User: The target is a VapC family toxin from a Nocardioides type II toxin-antitoxin system: MPRRHLRALETWLMRRLILDSDVLLFGFGAPHRWQAHTKRIIVAAERRELELHLSVEALQEFLFHRMRRTPRGLALAQLRTVEDIAHAHPFDAAVWQRTRHLIATTSIRGRDAIHAATALEHGFTEIVTGDEAFAAVPGLTPVTPDRLNL

The starting minibinder is: MLPEIQKLAQKVRKQLKAAGNDNKKLLKILRKLRKQLRKIFKKYLKAGSVSPPEARYYFEFMKVVNEVIKYLEQ

The predicted pose of the binder on its target:
Amino acid sequence: MPRRHLRALETWLMRRLILDSDVLLFGFGAPHRWQAHTKRIIVAAERRELELHLSVEALQEFLFHRMRRTPRGLALAQLRTVEDIAHAHPFDAAVWQRTRHLIATTSIRGRDAIHAATALEHGFTEIVTGDEAFAAVPGLTPVTPDRLNL
Amino acid sequence: MLPEIQKLAQKVRKQLKAAGNDNKKLLKILRKLRKQLRKIFKKYLKAGSVSPPEARYYFEFMKVVNEVIKYLEQ
Repeated sequence: MPRRHLRALETWLMRRLILDSDVLLFGFGAPHRWQAHTKRIIVAAERRELELHLSVEALQEFLFHRMRRTPRGLALAQLRTVEDIAHAHPFDAAVWQRTRHLIATTSIRGRDAIHAATALEHGFTEIVTGDEAFAAVPGLTPVTPDRLNL
Repeated sequence: MLPEIQKLAQKVRKQLKAAGNDNKKLLKILRKLRKQLRKIFKKYLKAGSVSPPEARYYFEFMKVVNEVIKYLEQ
């Protein structure tokens, strides 16, 4: 099978997860009840058993959080670890238009609307999060890390 | 609709991995996937439950499936 067709098909067949920033942070911060679950997601992505997806906004939130808790160099090293294994989706005009729509029509707040809009624009029906507020978004179901079957 | 398609895709990924380089088995698995994708889409479309992003996802996935089937039929 030609490598191009095989790679395209494999991408469509591979399990994909999109996370909010808080779930991503559980793998790098202080002990948390879902820390082990986040670490398993990261390992699975490293092994190409799933594709890890994020908004660029989630990367920004990750970096700012780590910089407040660790030296800048270590925070950037942790960011590189995430960037090496994750597909980061840009905050472009399409994501902005959907973000604006979600804010106008649902109770979702601020940057969570960006994560939800990113998920919807890229064909996700679930977002891995501990925040039930995402349930207000039509077409998107929040899933806690412990409910993932990895 | 998309959760059902994604669950089917994960099952098919395992089947294709097990089939290895056996083009006959690959073709059989992919033709079944194509039929199942069409059935799922028709079900949700008749129910009025397909959004534009969901339809876009389905048609793009089906395009890739058809391209691989065409290649294997050579």

Where do they meet?

Model: The binder's three helices gather around a target helix bearing H5, A8, L9, E10, W12 and L13, while its N-terminus lies by target G123 and T125. Every structure and outcome here is a prediction, with no measured affinity behind it.

User: The first design is L33F/E54Q. Binder L33 in helix 2 only grazes target L13, and E54 in helix 3 has no steady partner. How does it fare?

Model: It ranks better and becomes the parent sequence. F33 rests against target L13 and Q54 against G123, while binder M1 gains a backbone hydrogen bond with target G123 and binder Y57 reaches target R16. The larger ring may fill a gap, but neither change is tested alone.

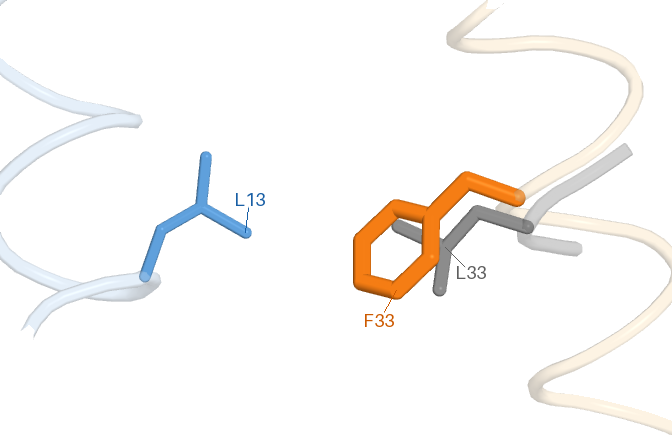
L33F beside target L13, with the old side chain gray, the new one orange and target residues blue. The close-ups each come from a single predicted structure, whose polar contacts are dashed; the text counts only contacts that most of the models share.

User: What about F61Y in helix 3, where the phenylalanine contacts target W12 and L13?

Model: It underperforms the parent sequence in silico. Y61 keeps both contacts and hydrogen-bonds to the backbone of W12. That bond may not repay the cost of stripping water from a hydroxyl in this hydrophobic patch.

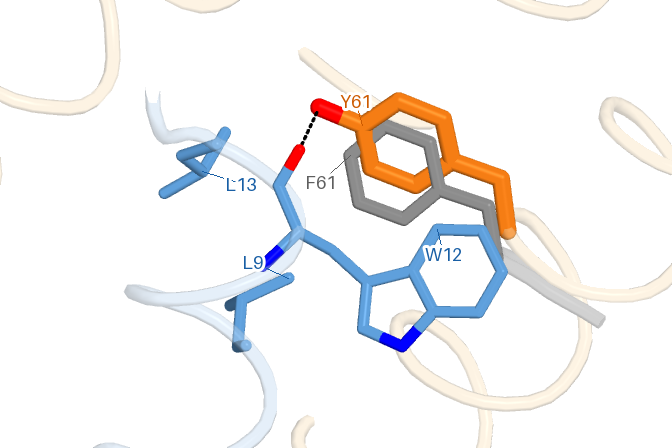
F61Y with target L9, W12 and L13.

User: Next is L16I/L30I/E60V. Binder L16 brushes target L9 and L13, L30 touches L9, and E60 lies against W12.

Model: The ranking is about the same, so the changes are not kept. I16 meets target E10, while I30 and V60 retain the old partners, suggesting some freedom in side-chain shape here.

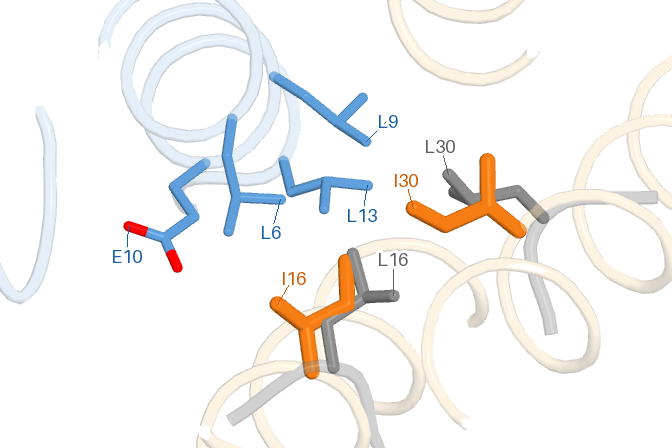
L16I and L30I with target L6, L9, E10 and L13.

User: And R13Y/F61R/Y71F? Binder R13 in helix 1 touches target L13 and M14 and hydrogen-bonds to the R48 backbone. F61 covers target W12 and L13, and Y71, late in helix 3, meets target M1, P2 and H5.

Model: This ranks far worse, and the binder can no longer be placed reliably. Losing the arginine's hydrogen bond or putting a charge against W12 and L13 could be responsible, but the effects cannot be separated.

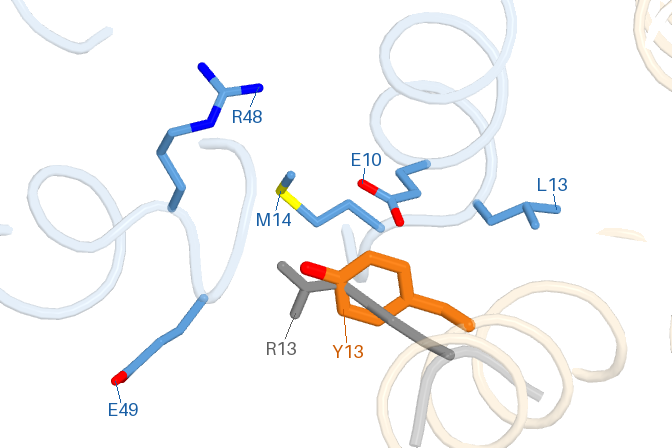
R13Y with target E10, L13, M14, R48 and E49.

User: What does Y71S do, removing the ring beside target M1, P2 and H5?

Model: Predicted affinity is essentially unchanged, and the parent sequence stays. S71 touches only H5, so the ring's other contacts at this edge seem to add little.

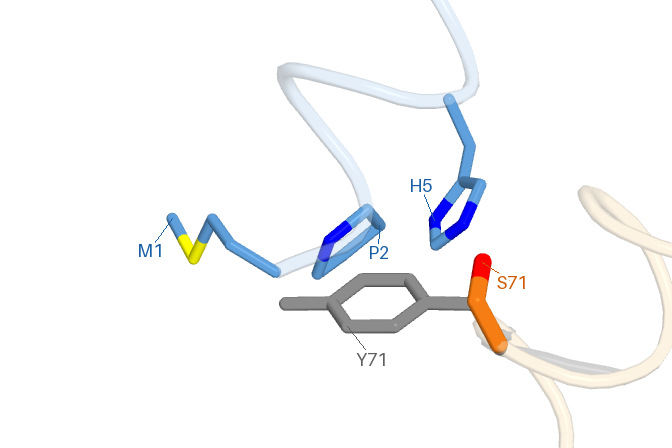
Y71S with target M1, P2 and H5.

User: Now F33K/Y57D/Y71K. Binder F33 touches target L13, Y57 in helix 3 touches W12 and R16, and Y71 sits by the target's N-terminus.

Model: It underperforms badly in silico, with no dependable binding arrangement. Three aromatic residues become charged at once. Since position 71 tolerates serine, the changes beside L13 and W12 are the likelier causes, though neither is isolated.

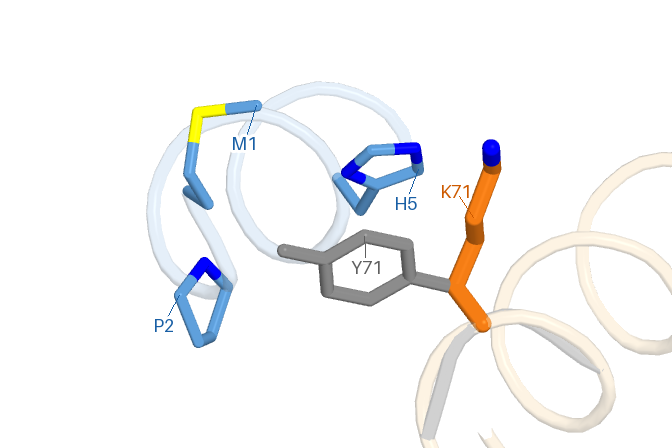
Y71K, laid onto the parent sequence's pose, with target M1, P2 and H5.

User: How about V68A in helix 3, where valine touches target H5 and L9?

Model: It ranks level with the parent sequence and is set aside. A68 keeps only L9, but binder V64 gains target A8 and binder L72 gains target L6, which may compensate.

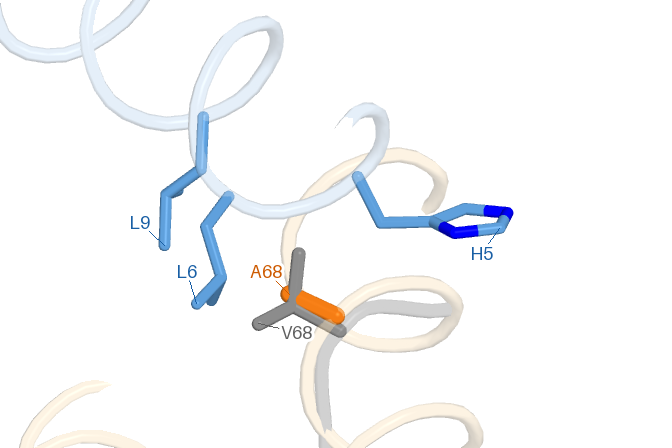
V68A with target H5, L6 and L9.

User: Y57R replaces the ring lying against target W12 and R16. What follows?

Model: The change is expected to enhance affinity and joins the parent sequence. R57 keeps both partners, binder M1 now reaches target W12, and binder V64 reaches target A8. Arginine's long chain and flat, charged tip suit a tryptophan ring, which may outweigh repulsion from the nearby R16.

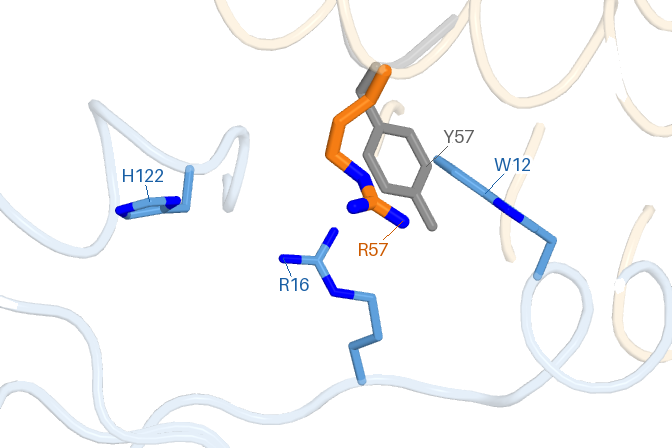
Y57R with target W12, R16 and H122.

User: Then V12I/R57H? Binder V12 in helix 1 touches target L13, and R57 spans W12 and R16.

Model: That ranks far worse. I12 hardly reaches L13, H57 retains only W12, and binder M1 loses target W12, although binder Q6 gains a hydrogen bond to the target's R16 backbone. Looser packing at either changed position could explain the drop.

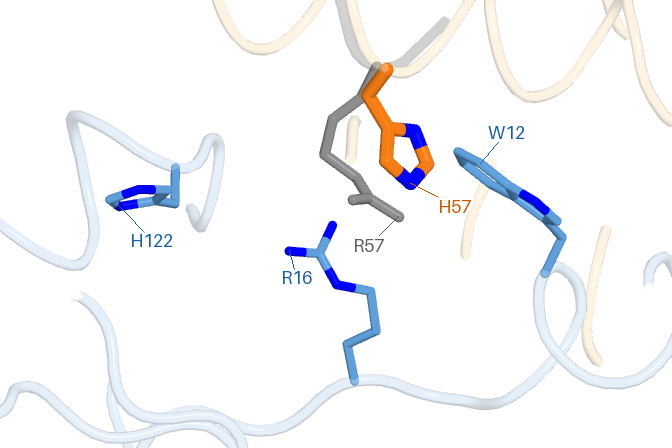
R57H with target W12, R16 and H122.

User: Consider Q6S/L26M/V68T. Binder Q6 in helix 1 skims target R15 and R16, L26 in helix 2 has no steady partner, and V68 touches H5 and L9.

Model: This design outperforms the parent sequence in silico and replaces it. S6 makes no lasting contact, M26 lightly touches target R3 and L6, and T68 keeps L9. These contacts do not explain the gain, and no single change can take credit.

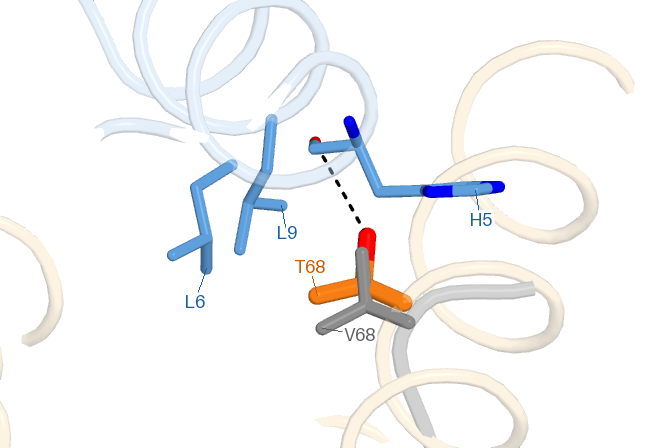
V68T with target H5, L6 and L9.

User: What of P3D/K70E/Y71A? Binder P3, at the start of helix 1, rests on target T125. K70 has no steady partner, and Y71 now touches target R3 and H5, hydrogen-bonding to R3.

Model: The set is expected to reduce affinity. D3 hydrogen-bonds to T125 but sits near the like-charged target E126. E70 finds no partner, and A71 touches target P2 and H5. Binder M1 and Q54 lose target G123 as binder L2 takes it up. Repulsion and these lost contacts may both contribute.

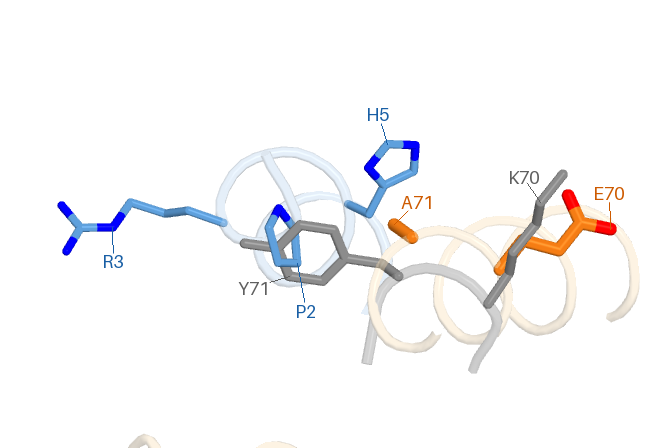
Y71A and K70E with target P2, R3 and H5.

User: And P3D/M62A, replacing the proline on target T125 and a helix 3 methionine with no steady target contact?

Model: It ranks far worse. D3 again bonds to T125 near E126, and binder L2 again replaces M1 and Q54 at target G123. A62 contacts nothing on the target. The repeated pattern points toward P3D, though M62A might disturb the binder's own fold.

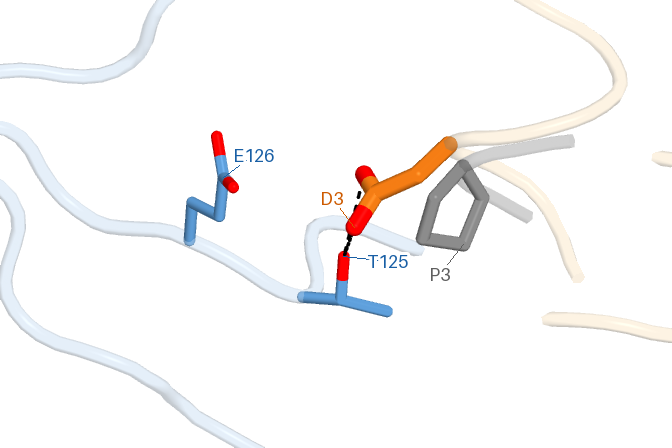
P3D with target T125 and E126.

User: Next comes Q10V/N21V/P53G. Binder Q10 in helix 1 touches target R15, loop residue N21 has no steady partner, and P53 in helix 3 meets target E121.

Model: A large reduction in affinity is expected. V10 only brushes target L13, V21 has no partner, and G53 skims target L120, E121 and G123. Binder R56 gains a hydrogen bond to the E121 backbone. Weaker packing, or flexible glycine replacing rigid proline, may account for the loss.

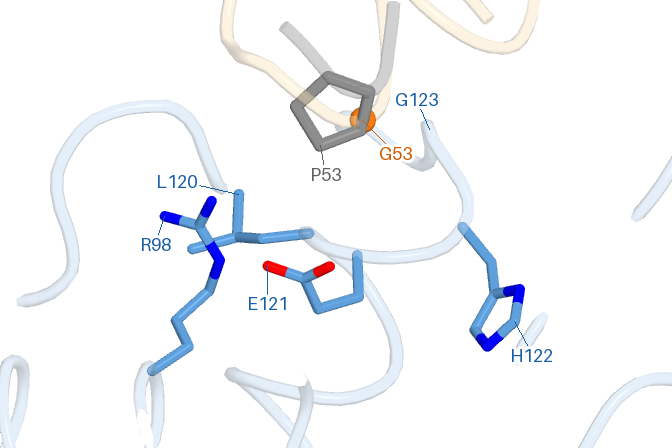
P53G with target R98, L120, E121, H122 and G123.

User: Binder K17 in helix 1 has no steady target contact. What happens with K17R?

Model: The ranking hardly moves, so lysine stays. R17 forms salt bridges with target E10 and E49, and binder R13 also pairs with E49. Such bridges may offer little net gain because water already solvates the charges well.

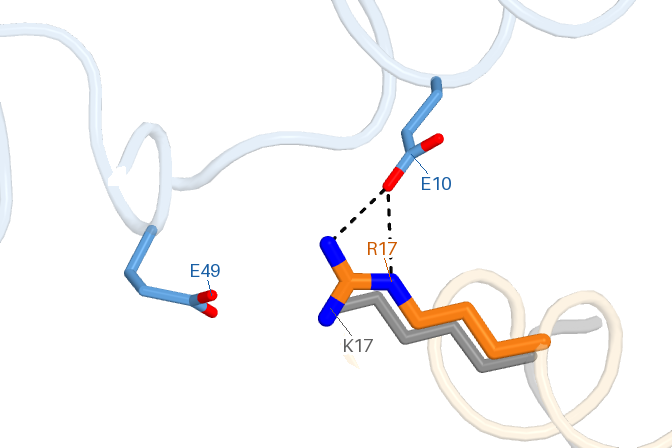
K17R with target E10 and E49.

User: What does P3D do alone, replacing the proline against target T125?

Model: It underperforms by a wide margin in silico, so this change suffices for a large loss. D3 lies near target E126, and binder M1 loses its backbone bond to target G123 while binder L2 moves against G123. Charge repulsion and the loss of proline's rigidity probably unsettle the binder's N-terminus.

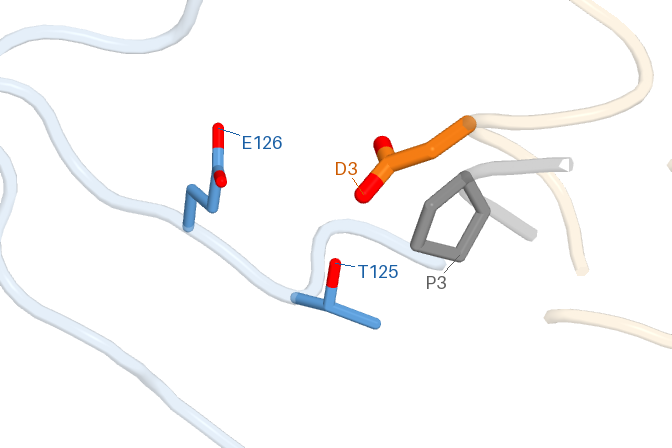
P3D with target T125 and E126.

User: And A9Y in helix 1, where alanine touches target L13?

Model: It ranks worse. Y9 still touches L13, but binder P3, Q10 and R13 lose their packing against target T125, R15 and E10, respectively. Binder M1, F61 and Y71 find new contacts with target T125, L9 and P2. The bulky ring seems to shift the binder into a poorer fit.

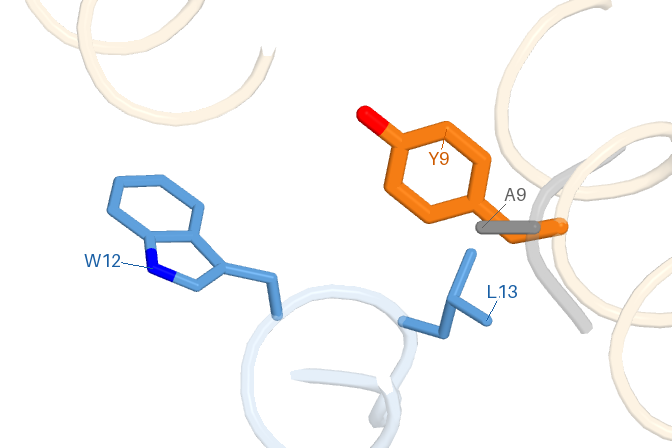
A9Y with target W12 and L13.

User: How does K17R/L37M fare? Neither binder K17 nor L37, in helix 2, has a steady target partner.

Model: It performs much like the parent sequence in silico and is not adopted. R17 pairs with target E10, and M37 makes no lasting contact. Again, an added salt bridge brings no evident benefit.

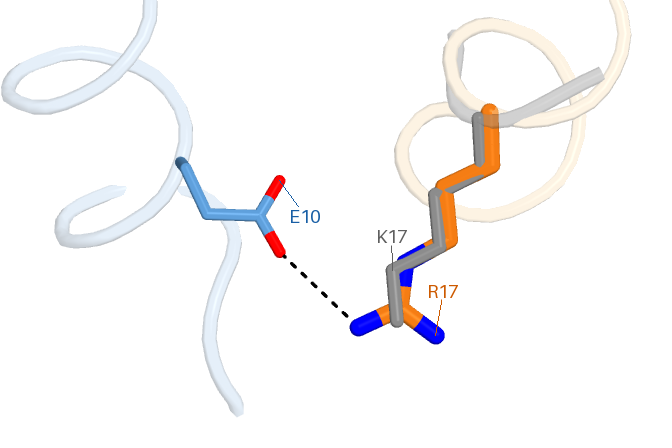
K17R with target E10.

User: What about R13I/P53I/T68A? Binder R13 touches target E10 and L13, forms a salt bridge with E10 and hydrogen-bonds to the R48 backbone. P53 meets target E121, and T68 meets L9.

Model: It ranks far worse, with no trustworthy placement on the target. Isoleucine cannot make arginine's polar bonds, and alanine at 68 is tolerated in an earlier parent sequence. That suggests R13I or P53I, without separating them.

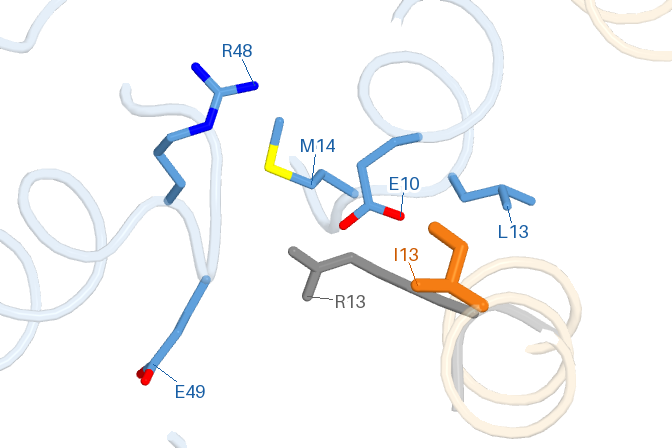
R13I, laid onto the parent sequence's pose, with target E10, L13, M14, R48 and E49.

User: Which design is best overall?

Model: The one carrying Q6S/L26M/L33F/E54Q/Y57R/V68T, which ranks far better than the start and has a confidently predicted interface: MLPEISKLAQKVRKQLKAAGNDNKKMLKILRKFRKQLRKIFKKYLKAGSVSPPQARRYFEFMKVVNETIKYLEQ

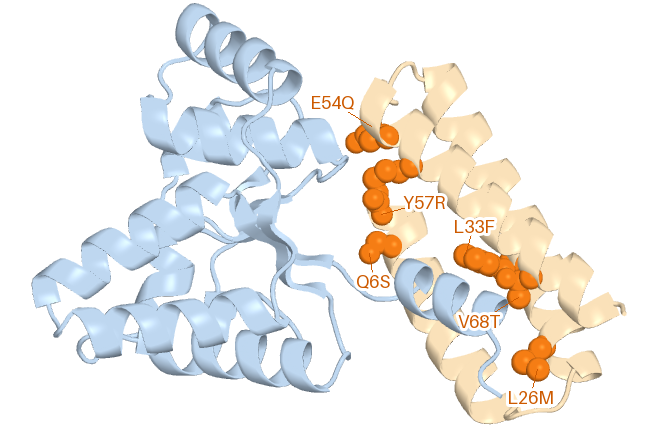
The final complex, with the target pale blue, the binder pale orange and side chains differing from the start as orange spheres.

User: What does this target want from a binder?

Model: The predictions favor nonpolar cover for target L9, W12 and L13, supplied by binder A9, V12, L30, F33, F61 and V64. Alanine is preferred to tyrosine at 9, phenylalanine to tyrosine at 61, and arginine to tyrosine at 57, beside target W12. Proline at 3 suits target T125 and accompanies binder M1's backbone bond to target G123.

Binder R13, reaching target E10 and the R48 backbone, and P53, against target E121, look worth keeping, though that evidence comes from combined changes. Positions 68 and 71 accept smaller residues in the designs that change them alone, and extra salt bridges from 17 add little. The predictions argue against aspartate near target E126, bulk at 9 and, less certainly, charges at 33 and 61.